Our target is the bacterial toxin CcdB: MSQFDVYRNPSVKSNPLWPYYLIIQHDYFEDLSTRLVVPLVSKNDLSLNQKRITPLVNVNGADYYVFTPAMTFLDAKKINKMDFVCNVTASRSEIISAFDALLTNT

We start from this 89-residue minibinder: GPKVTIIPFEGYLEFSEEEEKIADLIADEIQKVADNLSDEEIKELAKKKIKEKLGMDIDVVILKFKNGDIFLEVFPKGQMPIGEKNYLN

This is the structural model for those sequences.
Amino acid sequence: MSQFDVYRNPSVKSNPLWPYYLIIQHDYFEDLSTRLVVPLVSKNDLSLNQKRITPLVNVNGADYYVFTPAMTFLDAKKINKMDFVCNVTASRSEIISAFDALLTNT
Amino acid sequence: GPKVTIIPFEGYLEFSEEEEKIADLIADEIQKVADNLSDEEIKELAKKKIKEKLGMDIDVVILKFKNGDIFLEVFPKGQMPIGEKNYLN
């Protein structure tokens, strides 16, 4: 499990809203029991007016908003390796810029 | 009518199995009347029913998909992370 890994959301209640989670926590902190994550929501399901803080990433050929306002944490033990989908490190600059905007307005 | 789902927001709130069943019944009740209510009326109805049936004081974020489905994300009162109108519309 590494920074910018994308995992399927296993919750049948919430996965229609948030099909995936994106790991944003740096690997240096991998010994923590929790992971900072951001849910992904399909571009096809929602229209967003704050696109500066919700950049797009491609997951399995479809576009998803990185929904930074809904940042949360998960128990690391609940993140199953069988749910791994892809890693989006190629989008690092856009993801980090979104957090810079959210956290500091820069 | 549109499908209504009540979701306790991961990391902030967790429902037991019994609480989940009660929340599903609340969602079904809201679904029956949602077409006649504004977004604010739906949120207030959810707060009222959750307080009455689960004893919880909560805040609600409403998210509407383009297909009409309604998601009511619930947080413990005072813990909603952002203003819903600035980021969800």

The site on CcdB takes in the stretch from Lys13 to Trp18, a loop from Lys43 to Gln50, and a segment from Phe67 to Leu74 that runs from loop into strand. Every structure here is a model, and every gain, loss or tie in binding is computed rather than measured.

## Mutant 1: E20D and L63F

We begin with two swaps. The binder's Glu20, in its first helix, forms a salt bridge with the target's Lys13, while Leu63, in its second strand, rests against the target's Leu17.

The predicted effect is positive, and this mutant becomes the current lead. Asp20 keeps the salt bridge, and Phe63 reaches the target's Leu17, Trp18, Leu46 and Phe67. A ring spanning that hydrophobic cluster is a plausible explanation, although the swaps arrive together.

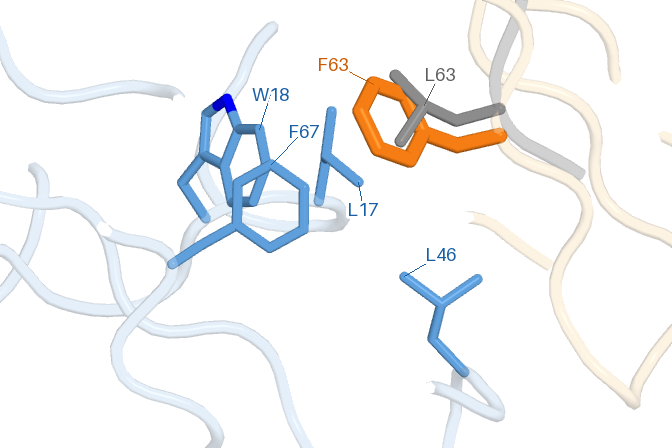
L63F, with the old side chain in gray, the new one in orange, and the target's Leu17, Trp18, Leu46 and Phe67 in blue. In every panel, a dashed line is a polar contact in that particular model; the text goes by what most predictions agree on, which may be fewer bonds.

## Mutant 2: F63V and N89L

Now we change that same Phe63, along with the binder's last residue, Asn89, which only grazes the target's Ser47 and Leu48.

Here the predicted effect is strongly negative. Val63 retains only Leu46 from the cluster, while Leu89 meets the target's Gln50. Valine probably leaves the hydrophobic space underfilled, but Leu89 may share the blame.

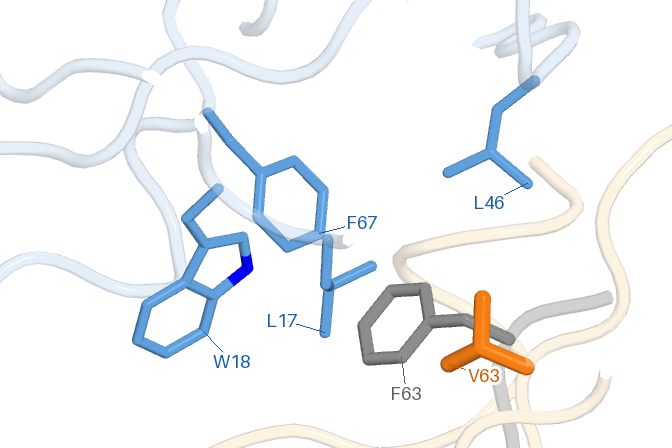
F63V beside the target's Leu17, Trp18, Leu46 and Phe67.

## Mutant 3: F65T

Further along the second strand, the binder's Phe65 lies against the target's Pro16, Leu17, Val41, Asp45 and Leu46.

This swap has a large negative predicted effect. Thr65 merely brushes Asp45 and Leu46. Threonine is small, polar and branched at its beta carbon, right beside the backbone, and any of these traits could suit this largely hydrophobic spot poorly.

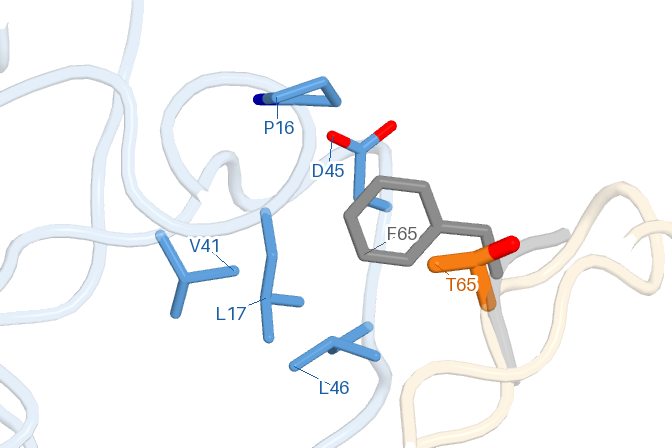
F65T with the target's Pro16, Leu17, Val41, Asp45 and Leu46.

## Mutant 4: I7V

In the binder's first strand, Ile7 touches the target's Lys13, Ser14 and Leu17.

The predicted effect is neutral, so we keep the current lead. Val7 holds on to Ser14 alone, which suggests that the other contacts contribute little.

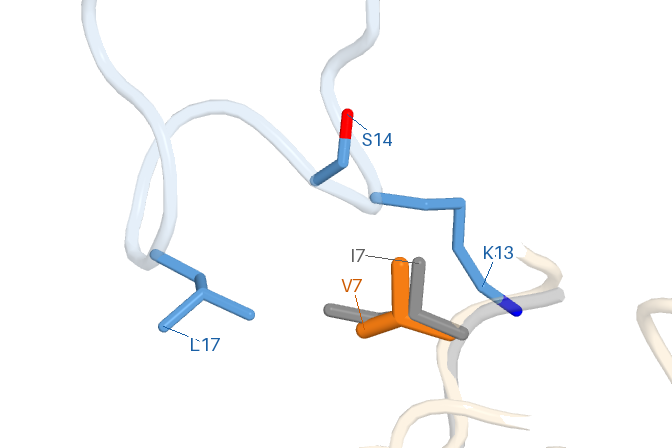
I7V near the target's Lys13, Ser14 and Leu17.

## Mutant 5: Y87F

What about the hydroxyl of Tyr87? This residue, in the binder's last helix, sits against the target's Ile53, Phe67 and Pro69.

Removing it has a negligible predicted effect, and Tyr87 stays. Phe87 keeps Ile53 and Pro69, trades Phe67 for Gln50, and hydrogen-bonds through its backbone to the target's Asn49. The hydroxyl appears dispensable.

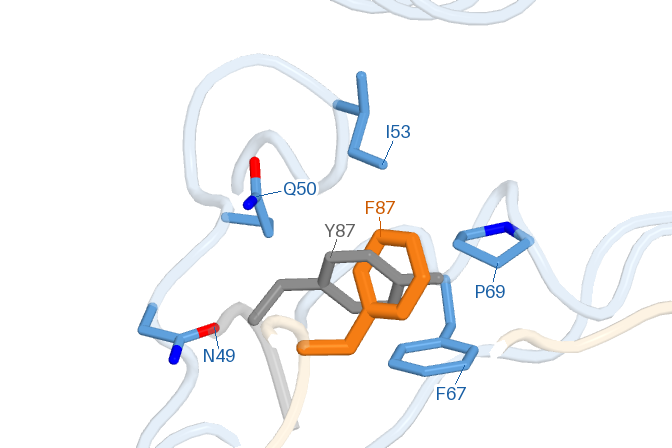
Y87F among the target's Asn49, Gln50, Ile53, Phe67 and Pro69.

## Mutant 6: Y12L

The binder's Tyr12 sits in a loop and just skims the target's Thr72.

Again the predicted effect is neutral, and the current lead stands. Leu12 makes no lasting contact with CcdB, but there was probably little to lose.

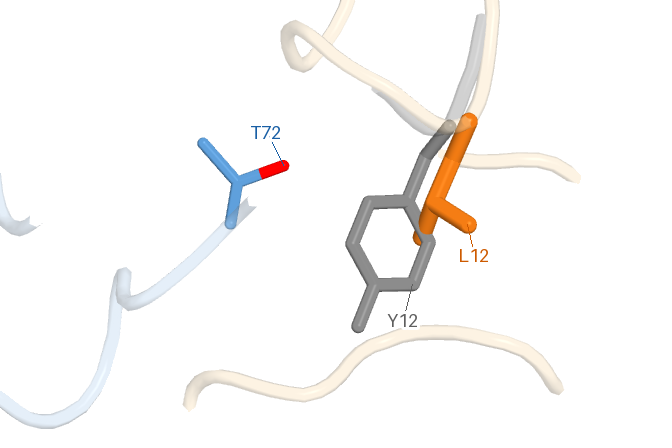
Y12L near the target's Thr72.

## Mutant 7: F75M and E84Y

Neither the binder's Phe75, in the third strand, nor its Glu84, in the last helix, has a persistent contact with the target.

Together the swaps have a positive predicted effect, and both go into the current lead. Met75 still makes no lasting contact, but Tyr84 lies against the target's Phe67, Pro69 and Ala70. An aromatic ring suits that nonpolar surface better than a carboxylate and may explain the gain, though we cannot exclude an indirect contribution from Met75.

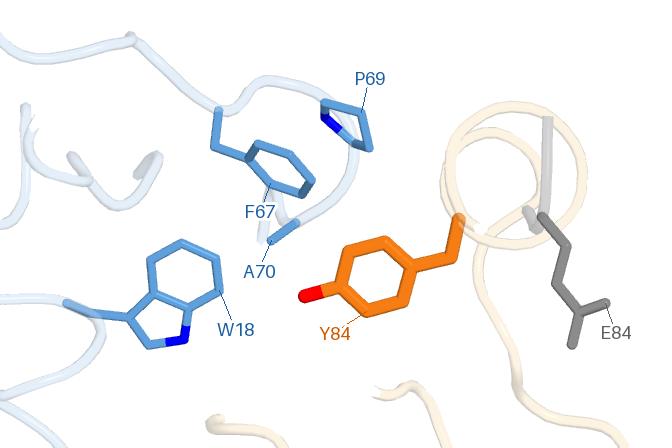
E84Y, with the old binder laid onto the new pose, beside the target's Trp18, Phe67, Pro69 and Ala70.

## Mutant 8: Y84I and L88I

We stay in that helix, changing Tyr84, with its contacts to Phe67, Pro69 and Ala70, and Leu88, which has no regular partner on CcdB.

For this pair the predicted effect is negative. Ile84 keeps Pro69 and Ala70 but loses the target's Phe67, as does the binder's Tyr87, while Ile88 picks it up. Perhaps isoleucine is a poor substitute for aromatic contact there; it also favors helices less than leucine does.

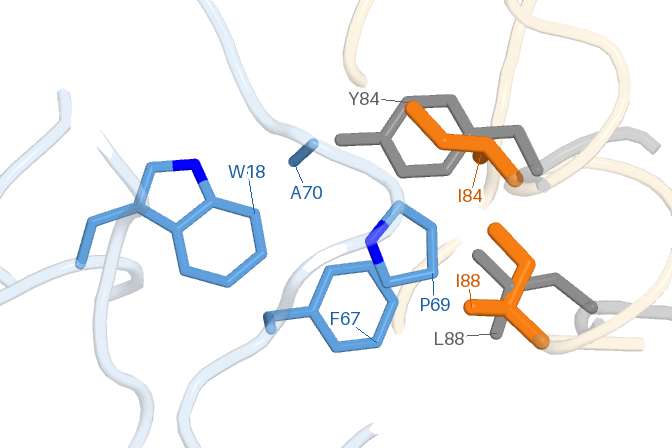
Y84I and L88I with the target's Trp18, Phe67, Pro69 and Ala70.

## Mutant 9: F63A

We return to the binder's Phe63, which in the current lead touches the target's Leu17, Trp18 and Phe67.

The predicted effect is sharply negative. Ala63 scarcely reaches Leu17 and loses the rest. Because this swap comes alone, it gives direct support to the idea that the cluster needs a large hydrophobic side chain.

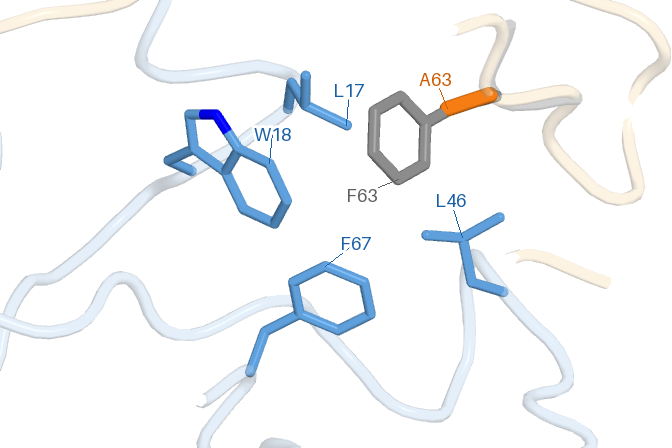
F63A facing the target's Leu17, Trp18, Leu46 and Phe67.

## Mutant 10: E10F and K66E

Next come two binder loops. Glu10 touches the target's Thr72 and Leu74, with a backbone hydrogen bond to Thr72. Lys66 lies along the target's Asn44 and Asp45, hydrogen-bonding to the backbones of Lys43 and Asp45.

A negative predicted effect follows. Phe10 meets the target's Asn9, Trp18, Tyr21, Pro39 and Thr72 but loses its hydrogen bond. Glu66 keeps only the backbone bond to Asp45 and brings a like charge near that acid. Lost polar interactions may outweigh the new packing, with either swap responsible.

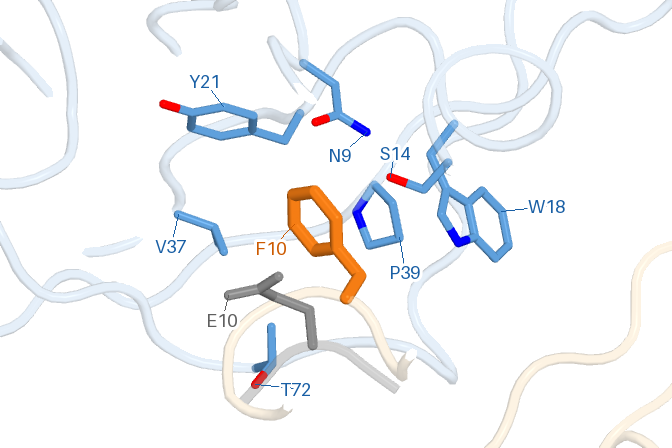
E10F among the target's Asn9, Trp18, Tyr21, Pro39 and Thr72.

## Mutant 11: F65L

The binder's Phe65 still contacts the target's Pro16, Leu17, Val41, Asp45 and Leu46, and this time it becomes leucine.

The predicted effect is positive, giving us a new current lead. Leu65 touches only Asp45 and Leu46, so its own contacts do not explain the gain. Elsewhere, the binder's Ile7, Phe9 and Glu10 gain the target's Lys13, Thr72 and Tyr21 respectively, so a smaller hydrophobic side chain may let the binder settle differently.

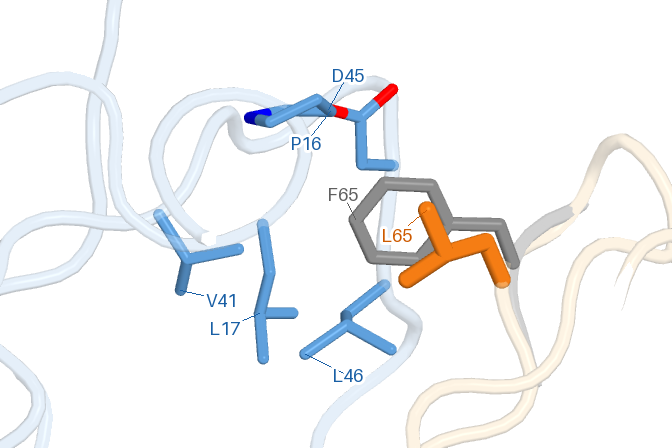
F65L beside the target's Pro16, Leu17, Val41, Asp45 and Leu46.

## Mutant 12: L65I

Now we replace Leu65, against the target's Asp45 and Leu46, with its isomer.

The change brings a strongly negative predicted effect. Ile65 touches the same residues, yet the neighboring Lys66 loses its hydrogen bond to the target's Lys43, and the binder's Phe9 and Glu10 lose their recent gains. Isoleucine shares threonine's beta branch, so crowding near the backbone could explain both results.

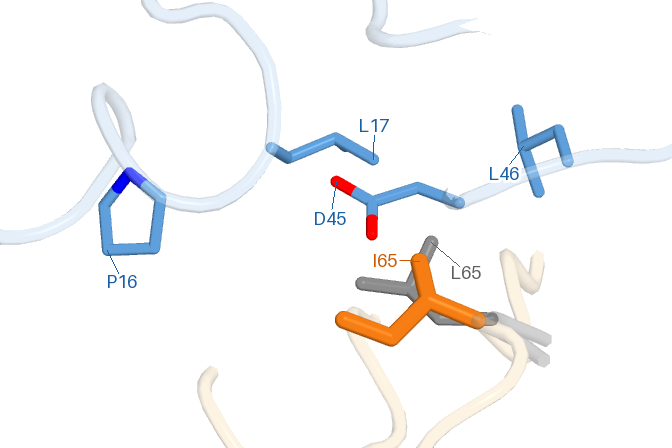
L65I with the target's Pro16, Leu17, Asp45 and Leu46.

## Mutant 13: A23V

In the binder's first helix, Ala23 makes glancing contact with the target's Lys13.

The predicted effect is essentially nil, and we keep alanine. Val23 is just as marginal a contact, so its extra bulk apparently goes unused.

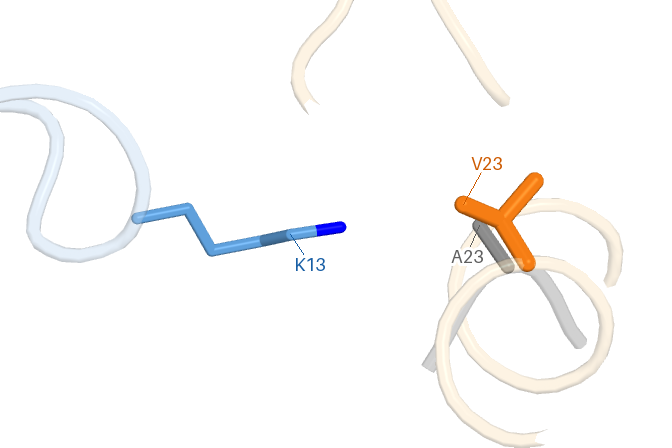
A23V near the target's Lys13.

## Mutant 14: F71W

The binder's Phe71, in the third strand, covers the target's Pro16 and Leu17.

With tryptophan the predicted effect is neutral, leaving the current lead unchanged. Trp71 covers the same residues, suggesting that phenylalanine is already large enough.

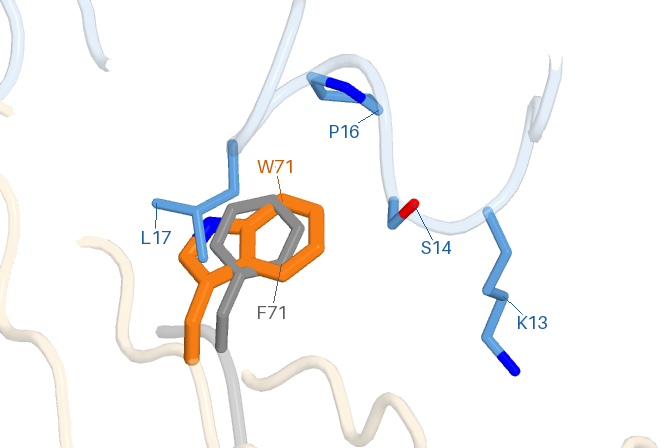
F71W beside the target's Lys13, Ser14, Pro16 and Leu17.

## Mutant 15: Y12F and G83S

The binder's Tyr12 lightly touches the target's Thr72 and Phe73, and Gly83, in the last helix, just reaches the target's Pro69 and Leu102.

Their combined predicted effect is strongly negative. Phe12 still skims Thr72, Ser83 has no lasting contact, and the binder's Tyr84 loses a backbone hydrogen bond to Pro69. Since position 12 tolerated leucine earlier, we might suspect that serine disturbs a backbone arrangement glycine allows, but G83S is never tested alone.

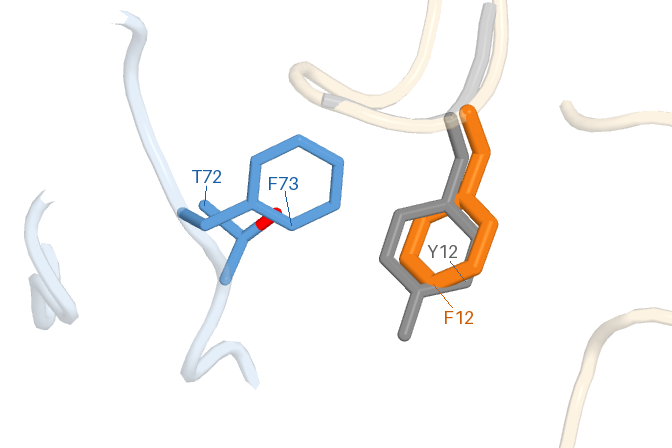
Y12F near the target's Thr72 and Phe73.

## Mutant 16: E10G and Y87F

The binder's Glu10 now touches the target's Tyr21, Thr72 and Leu74. Its Tyr87 rests on the target's Phe67 and Pro69, with a backbone hydrogen bond to Gln50.

We see a large negative predicted effect. Gly10 keeps only its backbone bond to Thr72, while Phe87 touches Gln50, Ile53, Phe67 and Pro69 but loses its hydrogen bond. Y87F was neutral on an earlier lead, so the likelier cause is E10G, which removes packing and may loosen the loop.

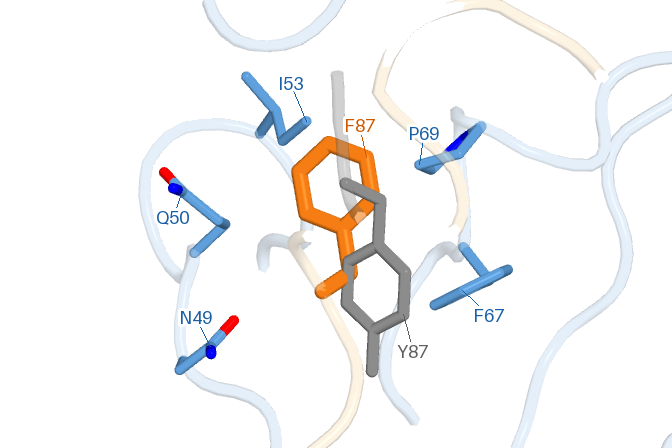
Y87F, with the old binder laid onto the new pose, among the target's Asn49, Gln50, Ile53, Phe67 and Pro69.

## What CcdB asks of a binder

The best design is mutant 11, carrying E20D, L63F, F65L, F75M and E84Y: GPKVTIIPFEGYLEFSEEEDKIADLIADEIQKVADNLSDEEIKELAKKKIKEKLGMDIDVVIFKLKNGDIFLEVMPKGQMPIGYKNYLN

Its interface is modelled with confidence, and its predicted binding is far better than that of the starting design.

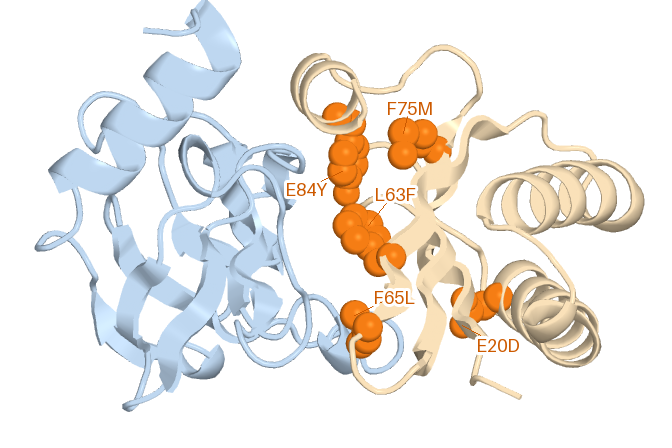
The final complex, with the target in pale blue, the binder in pale orange, and side chains that differ from the start as orange spheres.

The predictions favor a large hydrophobic side chain at binder position 63, with phenylalanine against the target's Leu17, Trp18 and Phe67. At 65 they favor leucine, beside the target's Asp45 and Leu46. Aromatic rings at 84 and 87 cover the target's Phe67 and Pro69, and another at 71 covers its Pro16 and Leu17.

Around these, the favored design sets the acids Asp20 and Asp24 against the target's Lys13, Lys66 along its Lys43 loop, and Glu10 against its Thr72 strand. Binder positions 7, 12 and 23 tolerate the single swaps tried, without gain.

Above all, the predictions argue against small side chains at 63 and beta-branched ones at 65. More tentatively, because those swaps came in pairs, they discourage replacing the binder's Glu10, Gly83 or Tyr84, or reversing the charge of its Lys66.